# A nanobody against a bacterial MIP18 family-like domain

A glutamate stands out in this site, a negative charge among helical residues that are otherwise prolines, leucines and phenylalanines. The target is a bacterial MIP18 family-like domain-containing protein, possibly just one domain of it, and the binder is a nanobody. Nothing here is measured: structures and binding effects alike are computational predictions.

Target sequence: MDLKDKVIERLKTVIDAETGMDVISMRLIKDLMITNESKVSFKFRPSSSVCPLVFPLAFKIQKAVKEIEEVKELKMVVTDHQMSEELNNLLRAD

Starting nanobody: QVQLQESGGGLVQAGGSLRLSCTYSGQTLLILFMGWFRQAPGKERETVATIQMFTGKAQYADAVKGRFTISRDNAKDTVYLEMNSLKPEDTAVYYCASRLVGSSGGRFENWGQGTQVTVSS

Co-folded model of the target and the binder:
Amino acid sequence: MDLKDKVIERLKTVIDAETGMDVISMRLIKDLMITNESKVSFKFRPSSSVCPLVFPLAFKIQKAVKEIEEVKELKMVVTDHQMSEELNNLLRAD
Amino acid sequence: QVQLQESGGGLVQAGGSLRLSCTYSGQTLLILFMGWFRQAPGKERETVATIQMFTGKAQYADAVKGRFTISRDNAKDTVYLEMNSLKPEDTAVYYCASRLVGSSGGRFENWGQGTQVTVSS
């Protein structure tokens, strides 16, 4: 199973508490790319542009992907949310 | 909103140890940071340690690095400050505070009542 498939399968375990659905089924993960067989990038487009519960979900997504052994680097960008700048700054600092 | 309650302060001899607790309640999923702050008589309140509540990553003031540890127990809705190798200059009222997601100006806006820590020589 290649790294892209591992990332998708791991993200299927990340559940949005408000809907009870995983973030892959909800189509919240956009432009998923693997480079150098170890660098993962994608956009996270939340289902709401205003709900502050985007924060715990974004960190759950980040943690899930970073726990994959082959992942050496993760670039995750939150889009289409009023607090995305602050959230992206926090995600980059971790 | 979020309510905070500190406990664990007291009198301790220099070189000793003490653990402070801060129990939080209310809209706890929106707590971005918890922090410990202190204010000695005649001084401005200062940051001691903060912890990011989604990652567990901590930051410390230089004066306490290596001696103090901030930690969390989400099952108990509690944040701790373990204070080791205490010095008389650590004497202060210690406050727990929270910063919520989306807070104005990035400020810690919810504060406890404070707990006195006194370190005797």

Residues are numbered sequentially along each chain, not by an antibody scheme. Each trial makes changes to the template, the best design so far, and is compared with it. Changes are always in the nanobody.

## CDR2 and the target's phenylalanines

Trial 1 makes p.Gln52Gly + p.Phe54Pro + p.Arg99Phe. In CDR2, Gln52 grazes target Phe59 and Phe54 rests against target Phe55, Pro56 and Phe59, while Arg99 in CDR3 forms a salt bridge with the glutamate, target Glu86. Predicted affinity is far lower, and the model cannot place the variant reliably. Losing an aromatic contact and a charge pair together is a plausible cause.

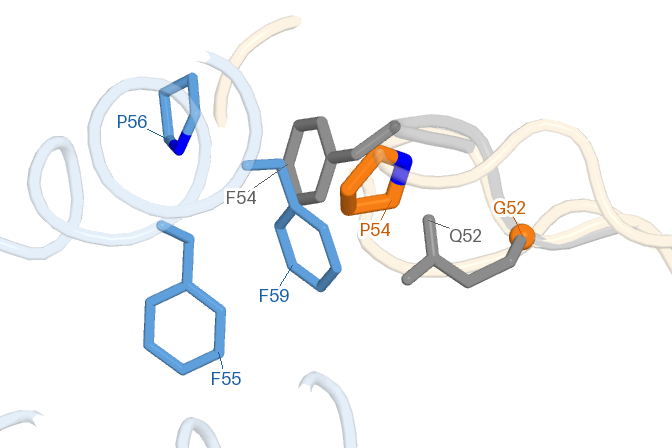
p.Phe54Pro and p.Gln52Gly, laid onto the template's pose by target Phe55, Pro56 and Phe59, with old side chains gray, new ones orange and target residues blue. Dashes in these pictures mark polar contacts in a single prediction; a bond that most other predictions lack is treated as absent in the text.

## CDR1 and the Leu53 edge

Trial 2 is p.Leu29Ala + p.Gly102Ser. Leu29 in CDR1 lies against target Leu53, and Gly102 in CDR3 brushes target Met83 and Glu86. The variant ranks about level, so the template stays. Ala29 only skims target Leu53 and Pro56, and Ser102 makes no lasting contact. The nanobody's Leu30 now meets Leu53, which may compensate for the shorter neighbour.

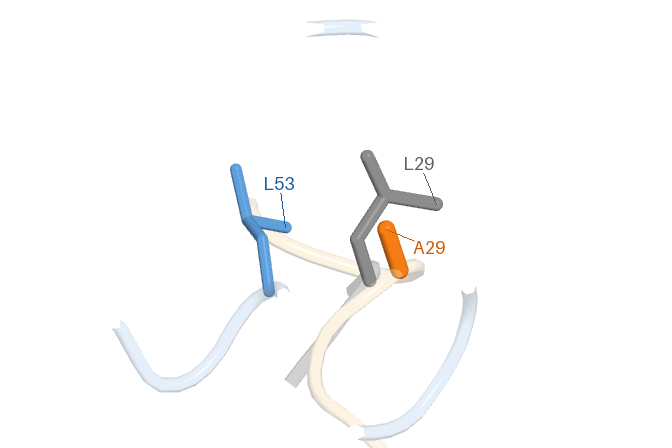
p.Leu29Ala beside target Leu53.

Trial 3 combines p.Leu29Arg + p.Phe33Leu + p.Gln52Phe, replacing the residues that touch target Leu53, Leu90 and, lightly, Phe59, respectively. This is expected to be a weaker binder. Arg29 still reaches Leu53, joined by the nanobody's Leu30, and Phe52 settles against Phe59, but Leu33 loses Leu90. That lost hydrophobic contact may outweigh the gains.

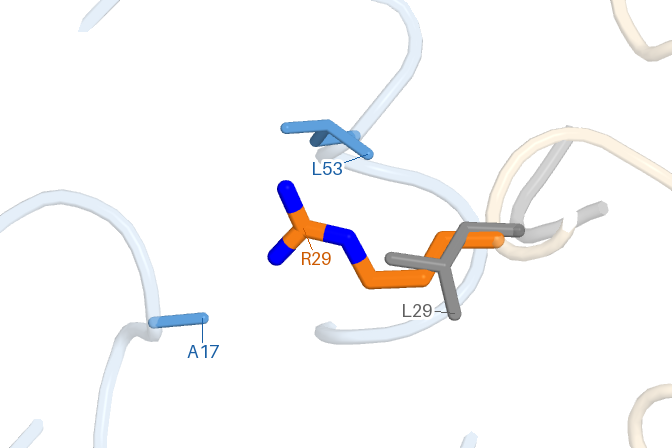
p.Leu29Arg with target Ala17 and Leu53.

## Around target Phe59 and Asp94

Trial 4 pairs p.Phe54Ala + p.Thr55Ile in CDR2. Phe54 covers target Phe55, Pro56 and Phe59, and Thr55 contacts target Phe59 and Asp94. By the model, the variant is less likely to bind, and its position on the target is uncertain. Alanine's methyl group probably cannot replace the ring, though isoleucine beside an aspartate may also contribute.

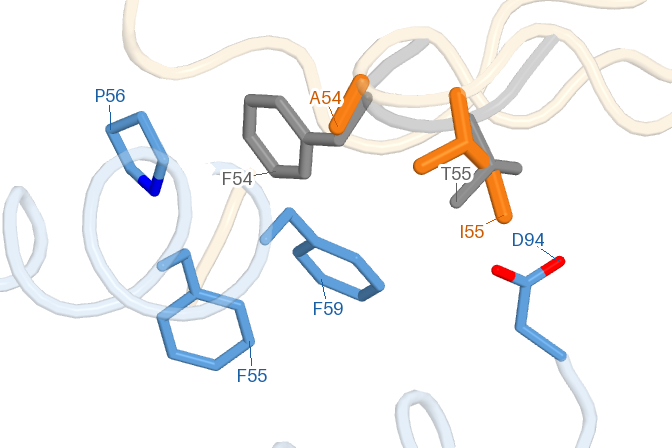
p.Thr55Ile and p.Phe54Ala, laid onto the template's pose near target Phe55, Pro56, Phe59 and Asp94.

In trial 5, p.Gln52Asn + p.Ala58Pro + p.Ser104Pro alters the light touch of Gln52 on target Phe59, along with CDR2 and CDR3 residues that have no regular partner. It ranks lower. Asn52 grazes target Phe59 and Asp94, and neither proline engages the target. The contacts do not explain the drop; a proline may constrain its loop unfavorably.

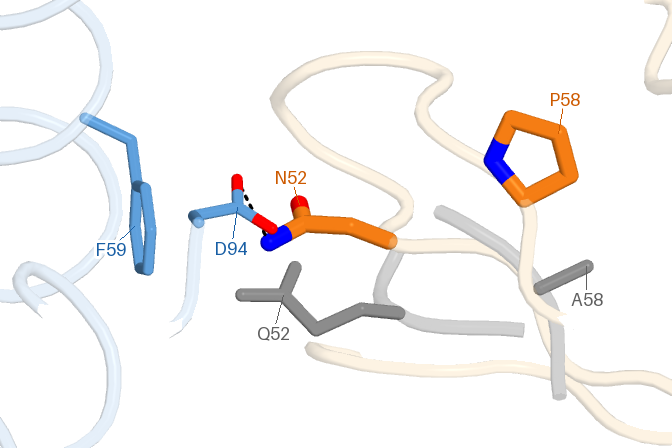
p.Gln52Asn and p.Ala58Pro with target Phe59 and Asp94.

Trial 6 makes p.Leu30Val + p.Thr55His, where Leu30 in CDR1 leans on target Pro52 and Thr55 on target Phe59 and Asp94. Predicted affinity is lower. Both new residues keep those partners, and His55 adds a hydrogen bond to Asp94, so no lost contact accounts for the result. An extra hydrogen bond need not pay off when it competes with water.

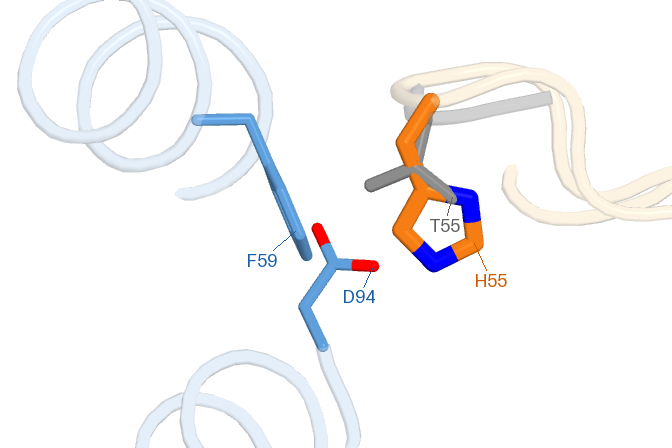
p.Thr55His by target Phe59 and Asp94.

Trial 7 is p.Leu29Ala + p.Leu32Ser + p.Gln52Met. In CDR1, Leu29 contacts target Leu53 and Leu32 contacts target Leu90, while Gln52 only brushes target Phe59. The variant is expected to be a stronger binder and becomes the template.

Met52 lies against both Phe59 and Leu90. Ala29 skims target Leu53 and Pro56, and Ser32 has no stable partner. Target Glu86 gains a hydrogen bond from the Gly102 backbone but loses its salt bridge with Arg99. Methionine is a likely contributor, since a flexible nonpolar chain suits this surface better than an amide, but no variant tests it alone.

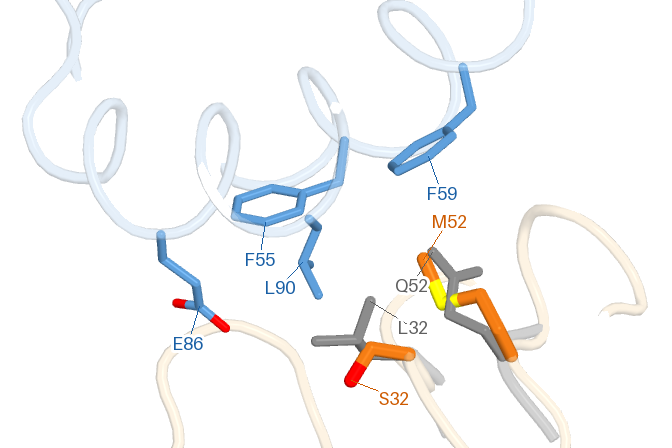
p.Gln52Met and p.Leu32Ser with target Phe55, Phe59, Glu86 and Leu90.

## The target's prolines and Glu86

Trial 8 changes all three loops with p.Leu30Pro + p.Phe54Tyr + p.Val101Pro. In this template, Leu30 touches target Pro52, Phe54 touches target Phe55, Pro56 and Phe59, and Val101 touches target Phe55. Predicted affinity is higher, and these changes are carried forward.

Pro30 spreads across target Pro52, Leu53 and Pro56, Tyr54 keeps the old ring's partners, and Pro101 meets target Pro52 as well as Phe55. Ala29 also gains Pro52, although Met52 lets go of target Leu90 and Thr55 of target Asp94. The prolines may supply compact nonpolar surfaces while stiffening their loops, but the gain belongs to the whole set.

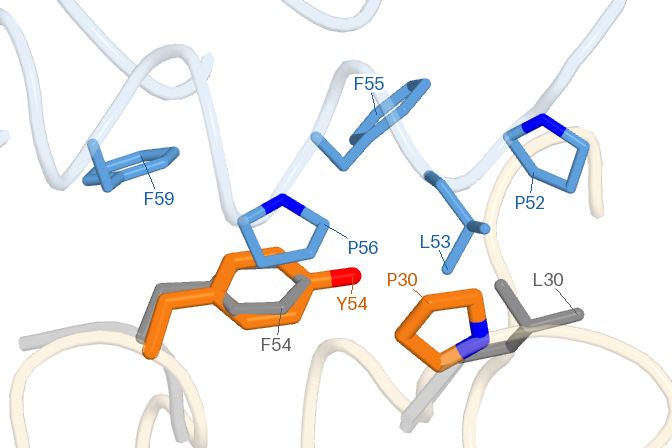
p.Phe54Tyr and p.Leu30Pro against target Pro52, Leu53, Phe55, Pro56 and Phe59.

Trial 9 tries p.Tyr54Trp + p.Gly102Val. Tyr54 sits on target Phe55, Pro56 and Phe59, and the Gly102 backbone hydrogen-bonds to target Glu86. The variant ranks far lower, with no dependable binding geometry. Tryptophan could be too large, or branched valine could disturb the backbone at Glu86.

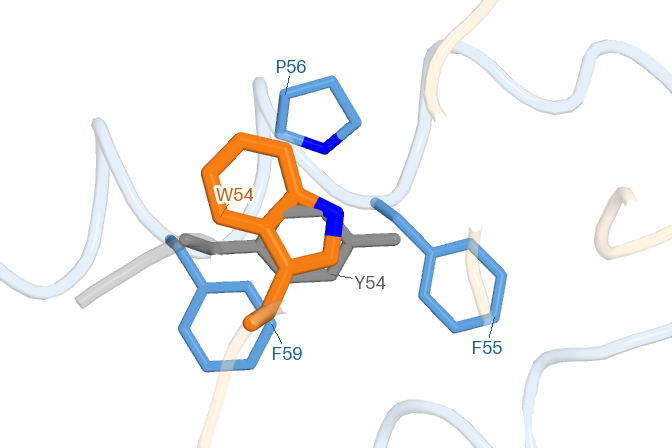
p.Tyr54Trp with target Phe55, Pro56 and Phe59.

Trial 10, p.Pro30Lys + p.Gly102Leu, replaces the proline spanning target Pro52, Leu53 and Pro56 and the glycine bonded to target Glu86. The model finds it much less likely to bind and settles on no clear complex. Lysine brings charge to a nonpolar patch, and leucine may crowd the space near the glutamate.

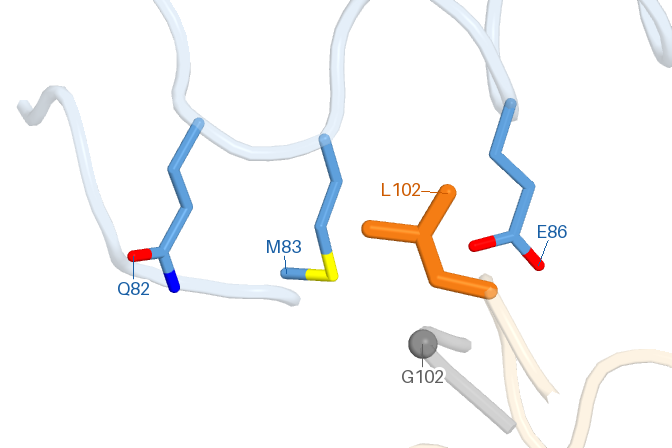
p.Gly102Leu, laid onto the template's pose near target Gln82, Met83 and Glu86.

Trial 11 makes p.Pro30Tyr + p.Arg99Ala + p.Ser103Glu. Pro30 covers target Pro52, Leu53 and Pro56. In CDR3, Arg99 again shows its salt bridge with target Glu86, which Ser103 grazes. Predicted affinity is much lower, and the placement is unreliable. Removing a positive charge and adding a negative one probably disfavors the approach to Glu86, and tyrosine may not fit the proline's space.

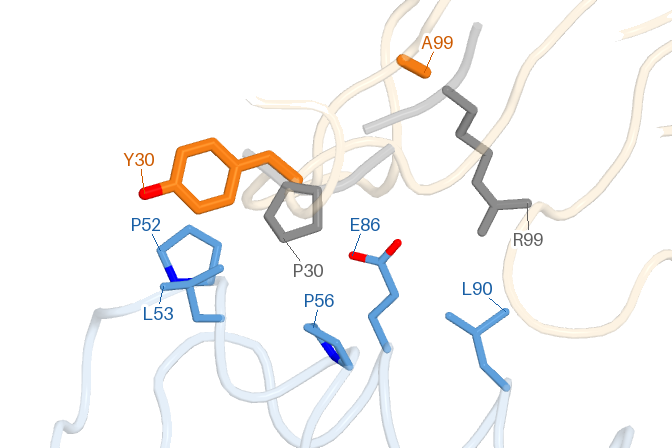
p.Pro30Tyr and p.Arg99Ala with target Pro52, Leu53, Pro56, Glu86 and Leu90.

Trial 12 is p.Ala29Tyr + p.Gly102Arg, at the alanine against target Pro52 and the glycine whose backbone meets target Glu86. A far weaker binder is expected, and no convincing arrangement emerges. Arginine complements glutamate in charge, but both changes add considerable bulk where the template may have little room.

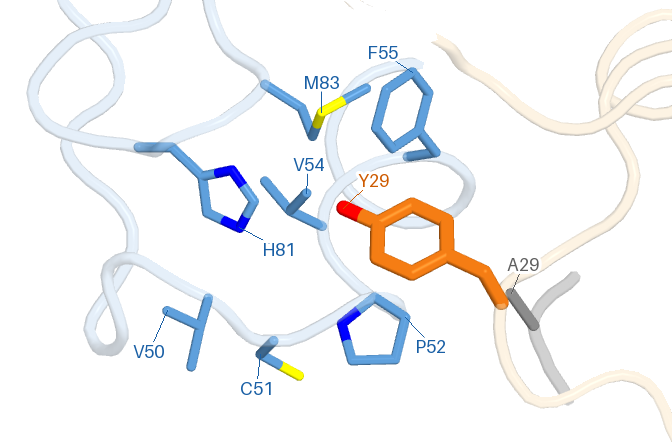
p.Ala29Tyr with target Val50, Cys51, Pro52, Val54, Phe55, His81 and Met83.

Trial 13 combines p.Thr55Arg + p.Lys57Glu + p.Pro101Gly. In CDR2, Thr55 contacts target Phe59 and Lys57 brushes target Asp94, while Pro101 rests on target Pro52 and Phe55. It ranks much lower and cannot be positioned with confidence. Glycine gives up the proline's surface and rigidity, and Glu57 might be repelled by Asp94.

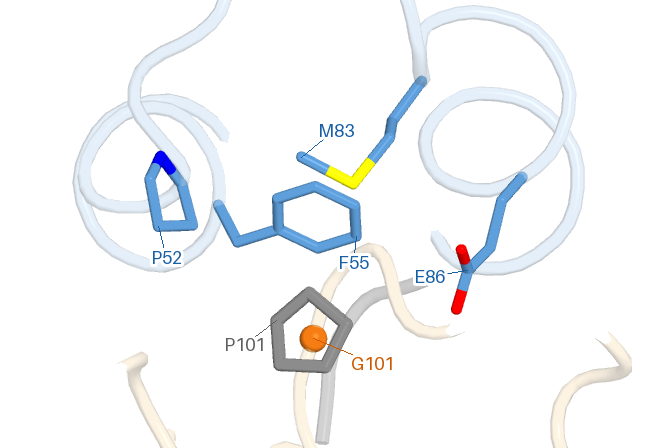
p.Pro101Gly, laid onto the template's pose by target Pro52, Phe55, Met83 and Glu86.

In trial 14, p.Tyr54Thr + p.Gly102Ile replaces the ring on target Phe55, Pro56 and Phe59 and the glycine bonded to target Glu86. Binding is far less likely by the model, which leaves the complex unresolved. Threonine is probably too small and polar for the patch, and isoleucine may obstruct the backbone bond.

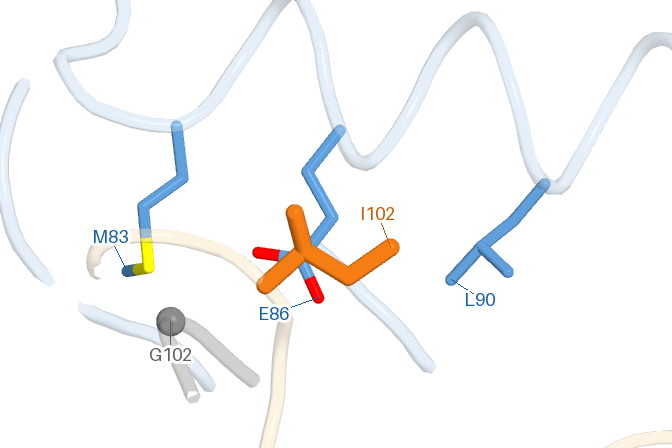
p.Gly102Ile, laid onto the template's pose near target Met83, Glu86 and Leu90.

Trial 15 makes p.Pro30Lys + p.Lys57Arg + p.Leu100Tyr. Pro30 lies across target Pro52, Leu53 and Pro56, while Lys57 and CDR3's Leu100 only skim target Asp94 and Glu86, respectively. Predicted affinity is far lower, again without a trustworthy pose. Lys30 is shared with trial 10 and removes the most substantial contact here, making it the leading suspect.

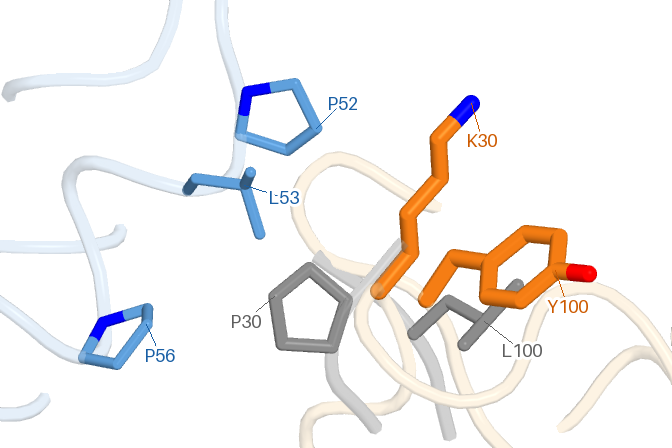
p.Pro30Lys and p.Leu100Tyr with target Pro52, Leu53 and Pro56.

## The Leu90 flank and the hydrophobic face

Trial 16 pairs p.Ser32Val + p.Ser104Pro, at CDR1 and CDR3 serines that have no consistent target contact. The variant ranks higher and becomes the template. Val32 reaches target Leu90, restoring the kind of nonpolar contact that Leu32 makes in the starting design. Pro104 stays clear of the target, as in the lower-ranked trial 5. Valine is therefore the readier explanation, though proline could help through loop shape.

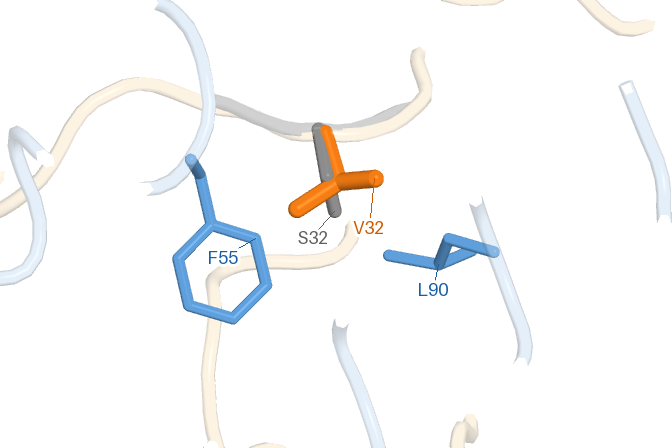
p.Ser32Val with target Phe55 and Leu90.

Trial 17 is p.Pro30Met + p.Tyr54Ile + p.Leu100Lys. Pro30 touches target Pro52, Leu53 and Pro56, Tyr54 touches target Phe55, Pro56 and Phe59, and Leu100 grazes target Glu86. This is expected to be a much weaker binder, and its orientation is uncertain. Methionine and isoleucine are both nonpolar, which suggests that the shape of the original rings matters too.

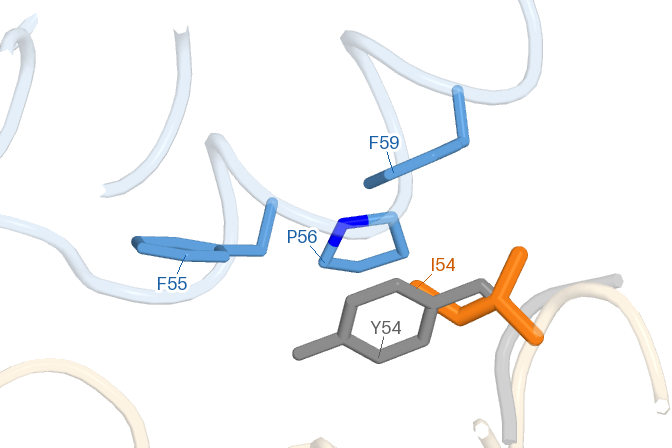
p.Tyr54Ile by target Phe55, Pro56 and Phe59.

Trial 18 makes p.Pro101Leu + p.Gly102Pro, where Pro101 contacts target Pro52 and Phe55 and Gly102 bonds to target Glu86. The variant ranks far lower, and the model offers no firm placement. Proline has no backbone NH to donate to a glutamate, and shifting it along the chain probably reshapes CDR3.

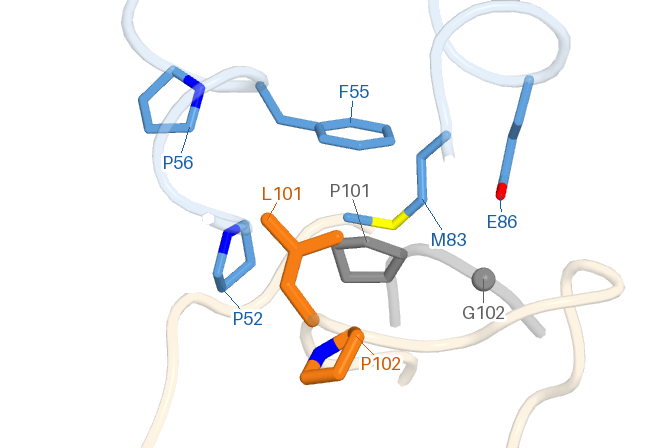
p.Pro101Leu and p.Gly102Pro with target Pro52, Phe55, Pro56, Met83 and Glu86.

Trial 19 combines p.Thr55Ala + p.Arg99Gln + p.Pro101Asp. Thr55 meets target Phe59, Arg99 pairs with target Glu86, and Pro101 lies on target Pro52 and Phe55. By the model, it is much less likely to bind, and no reliable complex forms. Glutamine cannot make the salt bridge, and aspartate is likely a poor match for a nonpolar patch near a glutamate.

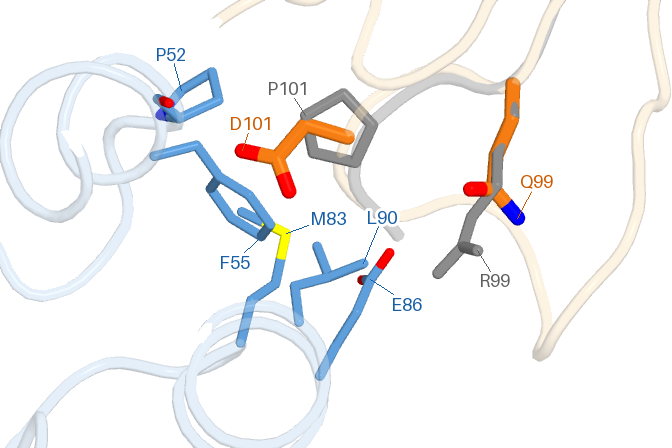
p.Pro101Asp and p.Arg99Gln, laid onto the template's pose by target Pro52, Phe55, Met83, Glu86 and Leu90.

## The whole interface

The best design is the template from trial 16, built on trials 7 and 8. Relative to the start it carries p.Leu29Ala + p.Leu30Pro + p.Leu32Val + p.Gln52Met + p.Phe54Tyr + p.Val101Pro + p.Ser104Pro. It ranks far higher than the starting nanobody, and its interface is predicted with confidence.

Final nanobody: QVQLQESGGGLVQAGGSLRLSCTYSGQTAPIVFMGWFRQAPGKERETVATIMMYTGKAQYADAVKGRFTISRDNAKDTVYLEMNSLKPEDTAVYYCASRLPGSPGGRFENWGQGTQVTVSS

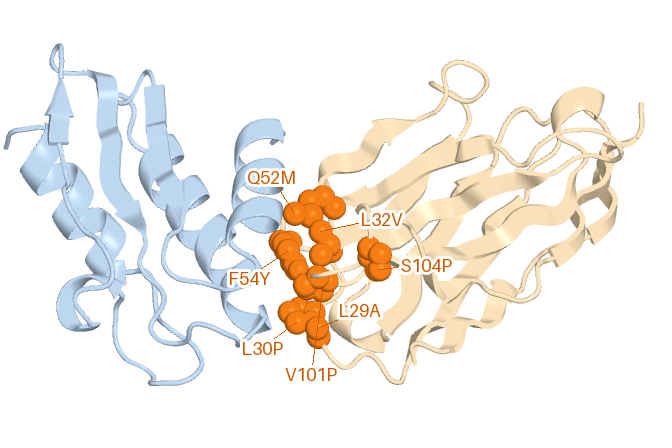
The whole final complex, target in pale blue and nanobody in pale orange, with side chains that differ from the start as orange spheres.

The predictions favor closely fitted nonpolar cover across the target's helices. Target Pro52, Leu53, Phe55 and Pro56 are met by the nanobody's compact Ala29, Pro30 and Pro101. Nanobody position 54 suits tyrosine or phenylalanine against target Phe55, Pro56 and Phe59, with Met52 and Thr55 alongside on Phe59. Target Leu90 takes hydrophobic partners, here the nanobody's Val32 and Phe33. Target Glu86 supplies the polar anchor, through a salt bridge with Arg99 and a hydrogen bond from the Gly102 backbone.

The predictions disfavor replacing Pro30 or Pro101, putting a non-aromatic residue or tryptophan at position 54, and adding acidic residues or removing Arg99 near the target's glutamate. At position 102, serine is tolerated in an early design that lacks the backbone bond, but every variant with a larger residue or proline ranks far lower. Since all trials combine changes, these preferences are inferences from sets, and no single change is shown to be responsible.